# Reshaping a minibinder against SdhE

The target is the FAD assembly factor SdhE from Rhodobacterales: MRSKLGKIGYRAKYRSIREMDLIFRQFWEIFKNNYSEEELAKFEKLIGEDDFDLYQWISGATAVPDEYQLLISQMRGQIARSRGKK

The starting design is an 87-residue minibinder: PSPEEERERLLRLIALGAYYILLAFFYELGQAPPENWEEVFDFYARKLEEFYQEALAEAGDSEEVREIFAEVMERMRRRLARLKAQN

A model of the two together, with the target as the first chain:
């Protein structure tokens, strides 16, 4: 069953991947054309934080620091929308 | 803006995209049950590879581009390994 489901599972997973890819592409096009220096600096500071802290903040396990609230909220919103939630 | 300034901005935007993939991976990993962790990793590793090819097309092959993607992949691998060790 696993080997026979591989192709079907791949197509279903592939469609999900394409939906996520579309959302990411829209994000990339926006940032490619309109990213301000201040927004870039804030993001660069965020990615310099500890990986476990980042994981806990973005996943919702712990409170997000005020300086990162808007950025992380926007990212979580983008990812949640890609999952088709209503 | 000079060609050098335009390239610097492009490289910073490429880093933004790569690290966005990292944070999306963290989000999805945090939502997934343990039996799905490898699937989530494989999905975002594929996204990273696809974006790497786009970055090469936009900015060319350079040490700076390669280092960005290598770092993100390493952070993804490390997070997965940490979760497996704790579970």
């Amino acid at each position: 069953m696993r080997s026979k489901l591989g192709k079907i599972g791949y197509r279903a997973k592939y469609r999900s991947i394409r939906e996520m890819d579309l959302i990411f592409r829209q994000f990339w096009e926006i940032f490619k054309n309109n990213y301000s220096e201040e927004e870039l600096a804030k993001f660069e500071k965020l990615i310099g934080e500890d990986d476990f802290d980042l994981y806990q903040w973005i996943s919702g396990a712990t409170a997000v620091p005020d300086e990162y609230q808007l950025l992380i909220s926007q990212m979580r919103g983008q990812i949640a929308r890609s999952r088709g939630k209503k | 803006p000079s060609p050098e300034e335009e390239r610097e901005r492009l490289l910073r935007l490429i880093a933004l995209g790569a690290y966005y993939i990292l944070l999306a991976f963290f989000y999805e990993l945090g939502q997934a049950p343990p039996e799905n962790w490898e699937e989530v990793f494989d999905f975002y590793a594929r996204k990273l590879e696809e974006f790497y090819q786009e970055a090469l097309a936009e900015a060319g092959d350079s040490e700076e581009v390669r280092e960005i993607f290598a770092e993100v992949m390493e952070r993804m691998r490390r997070r997965l390994a940490r979760l497996k060790a704790q579970n």

The site is mostly helical. Its hydrophobic surface includes target F24, F27, W28, F43, I47, L54, Y55 and M75, bordered by acidic D21, E37, E44 and D51. The binder lays its first helix across this surface, with its second and third helices on either side.

All structures and effects here come from computational assessment of the interface, not from experiment. Each step mutates the binder and is compared with the baseline, the best design up to that point.

## The central helix and its flanks

What happens with L23->A, in the first helix? The mutation is predicted to be harmful. Leucine rests against target L54 and M75, whereas alanine only grazes I58, M75 and I79. The smaller side chain probably leaves a hydrophobic hollow unfilled.

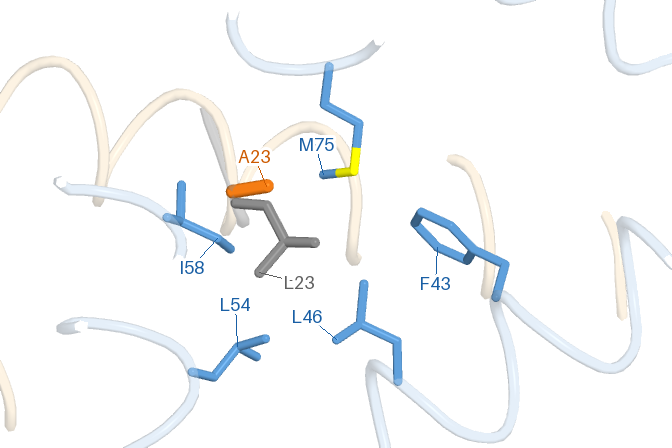
L23->A near target F43, L54, I58 and M75, with the old side chain gray, the new one orange and target residues blue. In every panel, a dashed line is a polar contact in that particular model; the discussion ignores those that don't recur across predictions.

How about Q31->A + R75->G + R79->K? This set is predicted to be very harmful, and the variant cannot be placed reliably on the target. In the baseline, Q31 hydrogen-bonds to the backbone of target S59, R75 bonds to the I47 backbone and forms a salt bridge with D51, and R79 lies against Y55. Alanine and glycine cannot supply those side-chain bonds, and glycine may weaken the third helix, but the blame cannot be divided.

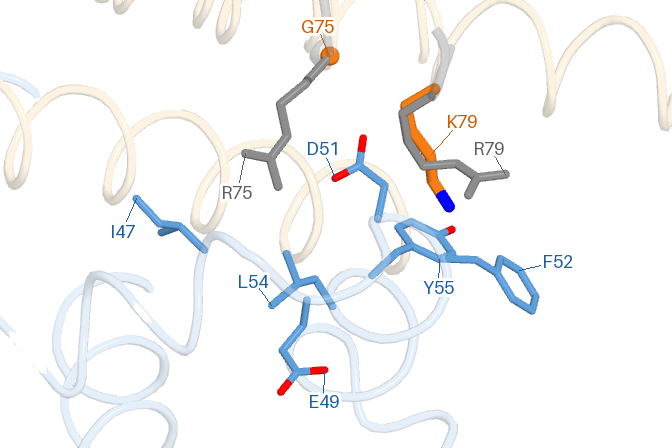
R75->G + R79->K near target I47, D51 and Y55, with the variant laid onto the earlier pose.

What does L16->I + F43->Y do? The prediction is a harmless exchange. In the first helix, isoleucine keeps target F31 and F43 and trades F27 for L40. In the second, tyrosine still covers target I17 and adds a hydrogen bond to its backbone. The extra bond brings no net gain in this pairing, so the baseline stays.

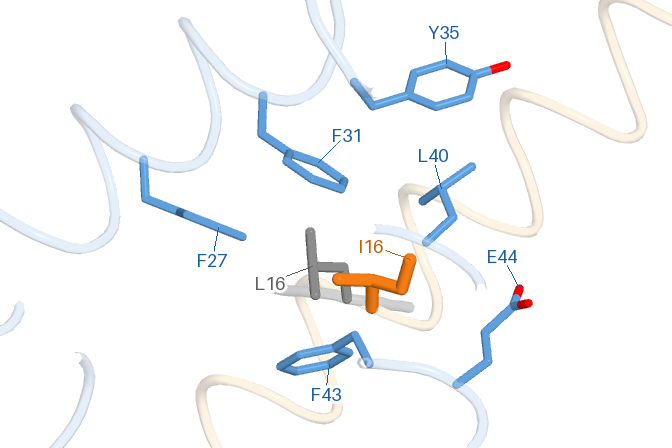
L16->I among target F27, F31, L40 and F43.

And L23->F + K47->E? The pair is predicted to be helpful and becomes the baseline. Phenylalanine keeps target L54 and M75 and also reaches F43, L46, I47 and I58. On the second helix, position 47 exchanges a salt bridge with target D21 for one with R2, and the pose shifts. Given the alanine result, fuller packing at 23 is an attractive explanation, though neither mutation is tested alone.

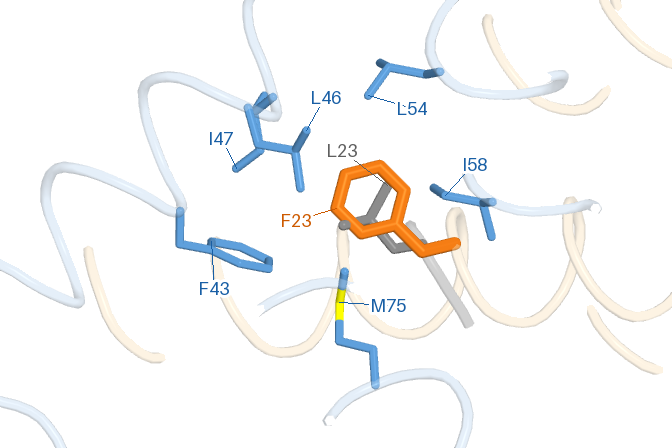
L23->F among target F43, L46, I47, L54, I58 and M75.

Does R79->M change anything in the third helix? It is predicted to be helpful, and methionine is carried forward. Arginine contacts only target Y55, while methionine lies against D51, F52 and Y55. Binder R82 also gains contact with F52. A flexible, uncharged chain seems to suit this aromatic patch.

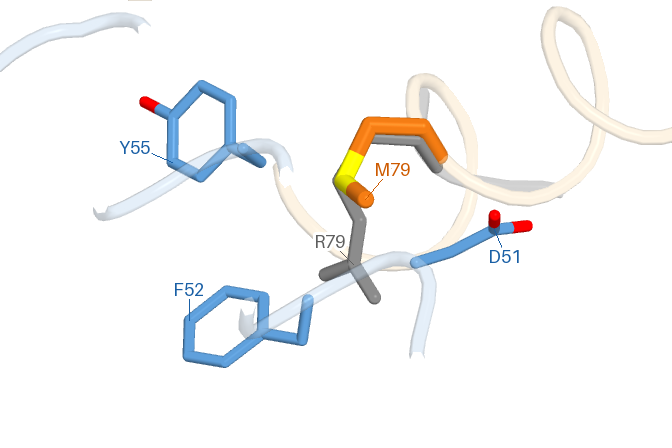
R79->M beside target D51, F52 and Y55.

## Around target F24 and W28

What follows from G17->R + A32->S? Together they are predicted to be harmful. Glycine, in the first helix, scarcely meets target F24 and F27. Arginine reaches F24 and W28 and forms a salt bridge with D21, but it also approaches the positive R25, and the pose shifts. Loop position 32 has no stable target contact in either form.

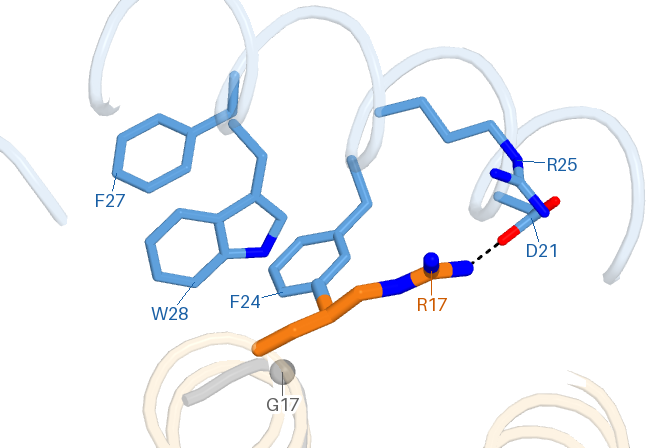
G17->R near target D21, F24, R25 and W28.

What about G17->R by itself? This too is predicted to be harmful, so the serine is not needed for the loss. Arginine again leans on target W28 close to R25, and the binder moves, parting its E47 from target M20. In this setting, the added bulk and charge may cost more than the new contact returns.

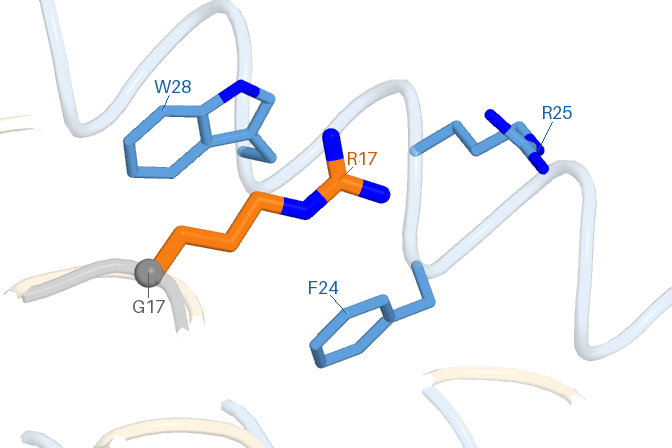
G17->R near target F24, R25 and W28, with the old binder laid onto the new pose.

## Toward the edges of the site

How does E58->S fare in the second helix? It is predicted to be harmless, with no gain either, and glutamate stays. In the current baseline, E58 touches target I8, while serine has no lasting partner. That peripheral contact appears dispensable.

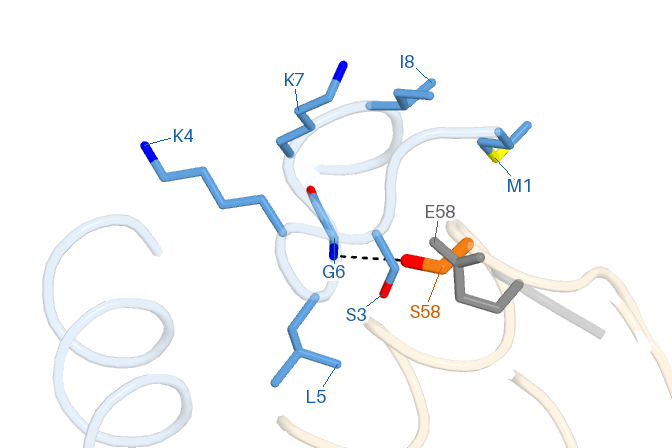
E58->S near target residues M1 and S3 through I8.

What is the effect of Y27->W + Q86->R? A harmful one is predicted. Tyrosine, in the first helix, lies against target I58, R76, I79 and A80, and tryptophan keeps all but A80. Near the binder's end, arginine settles on target F52, which glutamine only brushes. The larger ring may fit less well as the pose shifts, but the contacts offer no clear cause.

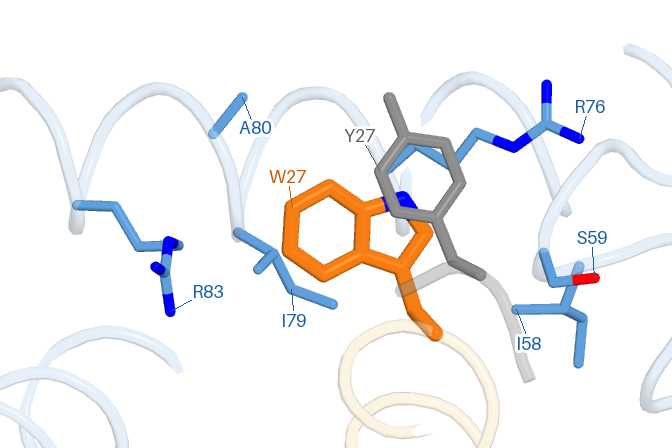
Y27->W near target I58, R76, I79 and A80.

And Y27->M + E58->Y? This pair is also predicted to be harmful. Methionine retains target R76 and I79 but loses I58 and A80, while the new Y58 meets target F24. The binder shifts, and its Q31 loses the bond to target S59. Both replacements of Y27 fare poorly, suggesting that tyrosine fits well, although each comes with another mutation.

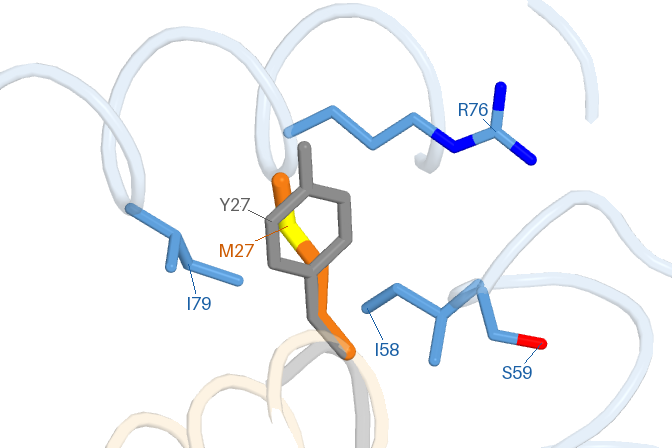
Y27->M near target I58, R76 and I79, with the old binder laid onto the new pose.

## The aromatic face and its polar surroundings

Where does G17->A + E50->N lead? It is predicted to be helpful, and both mutations enter the baseline. Alanine sits against target F24 and F27, which glycine hardly reaches. In the second helix, asparagine gives up glutamate's faint contact with target M20, and the pose adjusts. A methyl group could both fill a small gap and steady the helix, but removing the charge may contribute too.

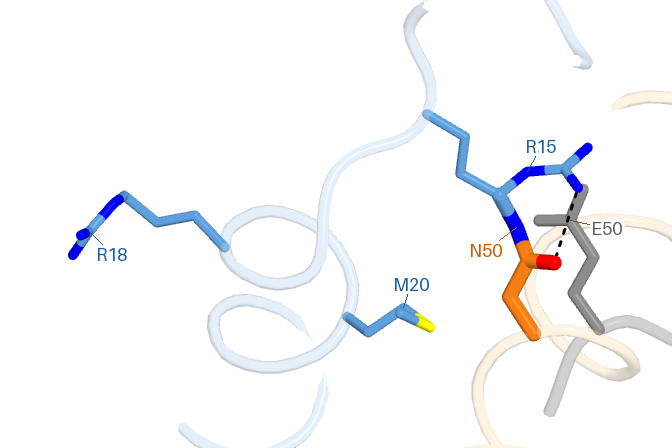
E50->N near target R15, R18 and M20.

What does A17->R do from here? The mutation is predicted to be harmful. Arginine keeps target F24 but loses F27, and as the binder moves, its L13, Y20 and I21 each lose a contact. The long side chain seems hard to accommodate among these neighbors.

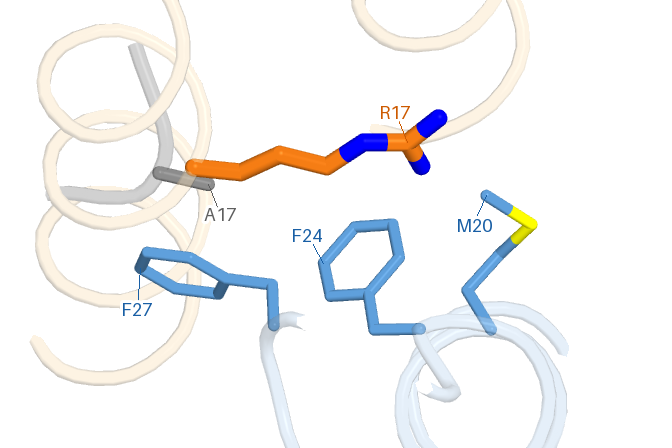
A17->R near target M20, F24 and F27, with the old binder laid onto the new pose.

How about Y20->L, one helical turn along? The prediction is again harmful. Tyrosine spans target Q26, F27, I30, M75 and I79. Leucine keeps F27 and M75 and gains F43, but gives up the rest as the pose shifts. On its own, the shorter side chain probably covers too little of this surface.

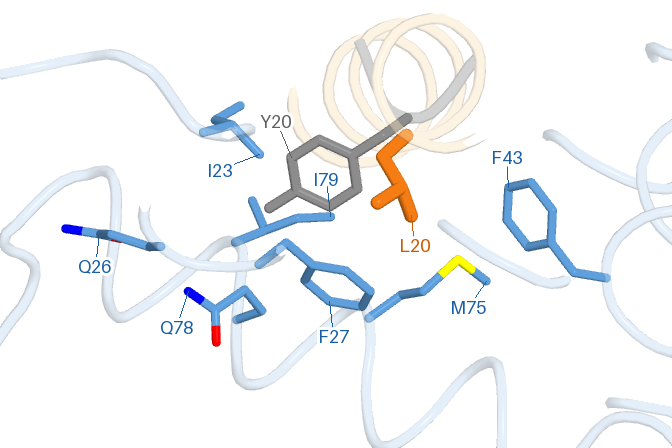
Y20->L near target Q26, F27, F43, M75 and I79.

What comes of R75->H in the third helix? It is predicted to be harmless but no improvement, so arginine remains. Histidine loses the salt bridge with target D51 and the bond to the I47 backbone, yet still touches D51 and hydrogen-bonds to it. A polar partner for D51 may be enough.

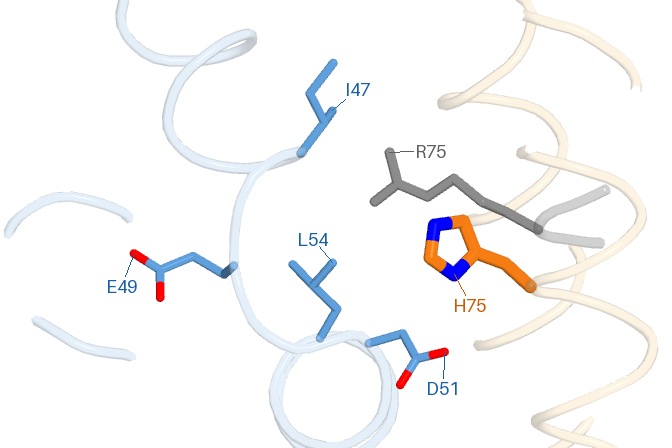
R75->H near target I47, D51 and L54.

What about A17->R + I21->W + A32->S? The combination is predicted to be harmful. Arginine leaves target F24 and F27 for W28, close to the like charge of R25. Position 21 moves from target I23 to F24, and position 32 still has no steady contact. Two larger side chains on one helix may crowd the interface, which would fit the shifted pose.

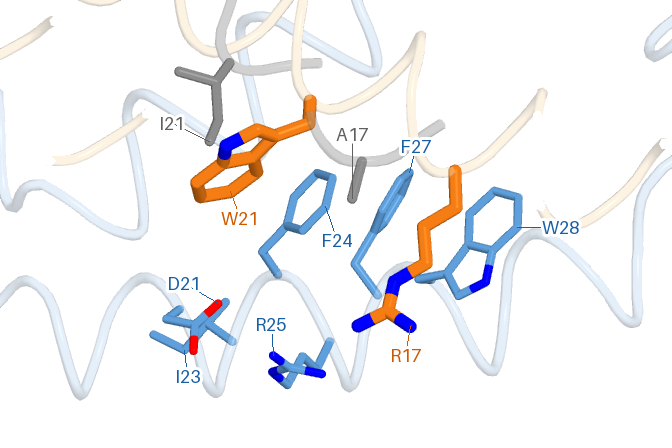
A17->R + I21->W near target I23, F24, R25, F27 and W28.

Does R46->N matter? This second-helix mutation is predicted to be neutral and is not kept. Neither side chain holds a target contact, which plausibly explains the indifference.

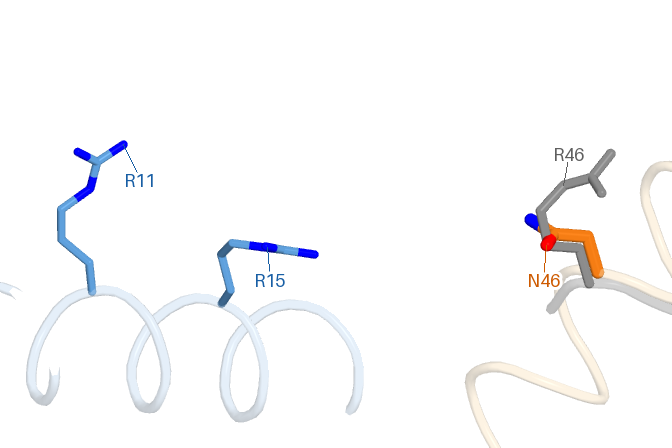
R46->N with target R11 and R15.

What happens with A17->R + Y20->L + N36->D? The trio is predicted to be helpful and becomes the baseline. Arginine moves from target F24 and F27 to W28, still near R25. In the shifted pose, leucine nestles among target F24, F27, W28, F43 and M75. Aspartate, on the second helix, forms a salt bridge with target K13, where asparagine has no stable contact.

The first two mutations are each predicted to be harmful alone, so context matters. Leucine may make room for arginine, or the new salt bridge may favor a pose that suits both. No variant separates these possibilities.

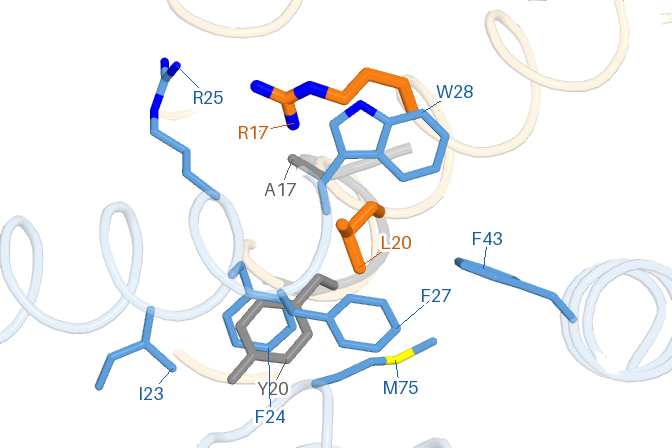
Y20->L + A17->R near target F24, R25, F27, W28, F43 and M75.

## What the target favors

That last baseline is the best design overall, predicted to be far better than the start, with a confidently modelled interface. It carries G17->R + Y20->L + L23->F + N36->D + K47->E + E50->N + R79->M.

Its sequence is: PSPEEERERLLRLIALRAYLILFAFFYELGQAPPEDWEEVFDFYARELENFYQEALAEAGDSEEVREIFAEVMERMRRMLARLKAQN

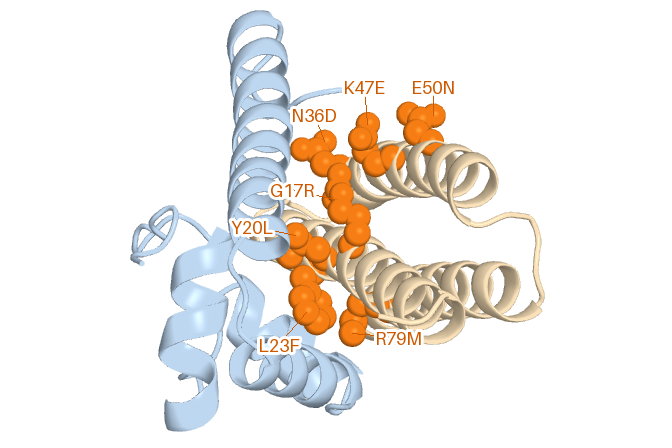
The final complex, with the target pale blue, the binder pale orange and side chains that differ from the start as orange spheres.

The predictions favor a well-filled hydrophobic center. Binder position 23 does best with a large ring among target F43, L46, I47, L54, I58 and M75. Binder L13, L16 and L20 cover the aromatic face around target W28, Y27 rests against I58 and R76, and uncharged M79 suits F52 and Y55.

Around this center, the modelled interface pairs opposite charges: binder R9 and R12 with target E37, R12 with E44, D36 and E39 with K13, E47 with R25, and R75 and R78 with D51. Binder Q31 bonds to the target S59 backbone. Histidine is tolerated at binder position 75, as are small polar residues at 46 and 58.

The predictions argue against shrinking position 23, and more tentatively against replacing Y27 or removing the bonds from Q31 and R75 together. Positions 17 and 20 are best chosen jointly: a small alanine goes with tyrosine, while arginine and leucine are favored only together, in a design that also has D36.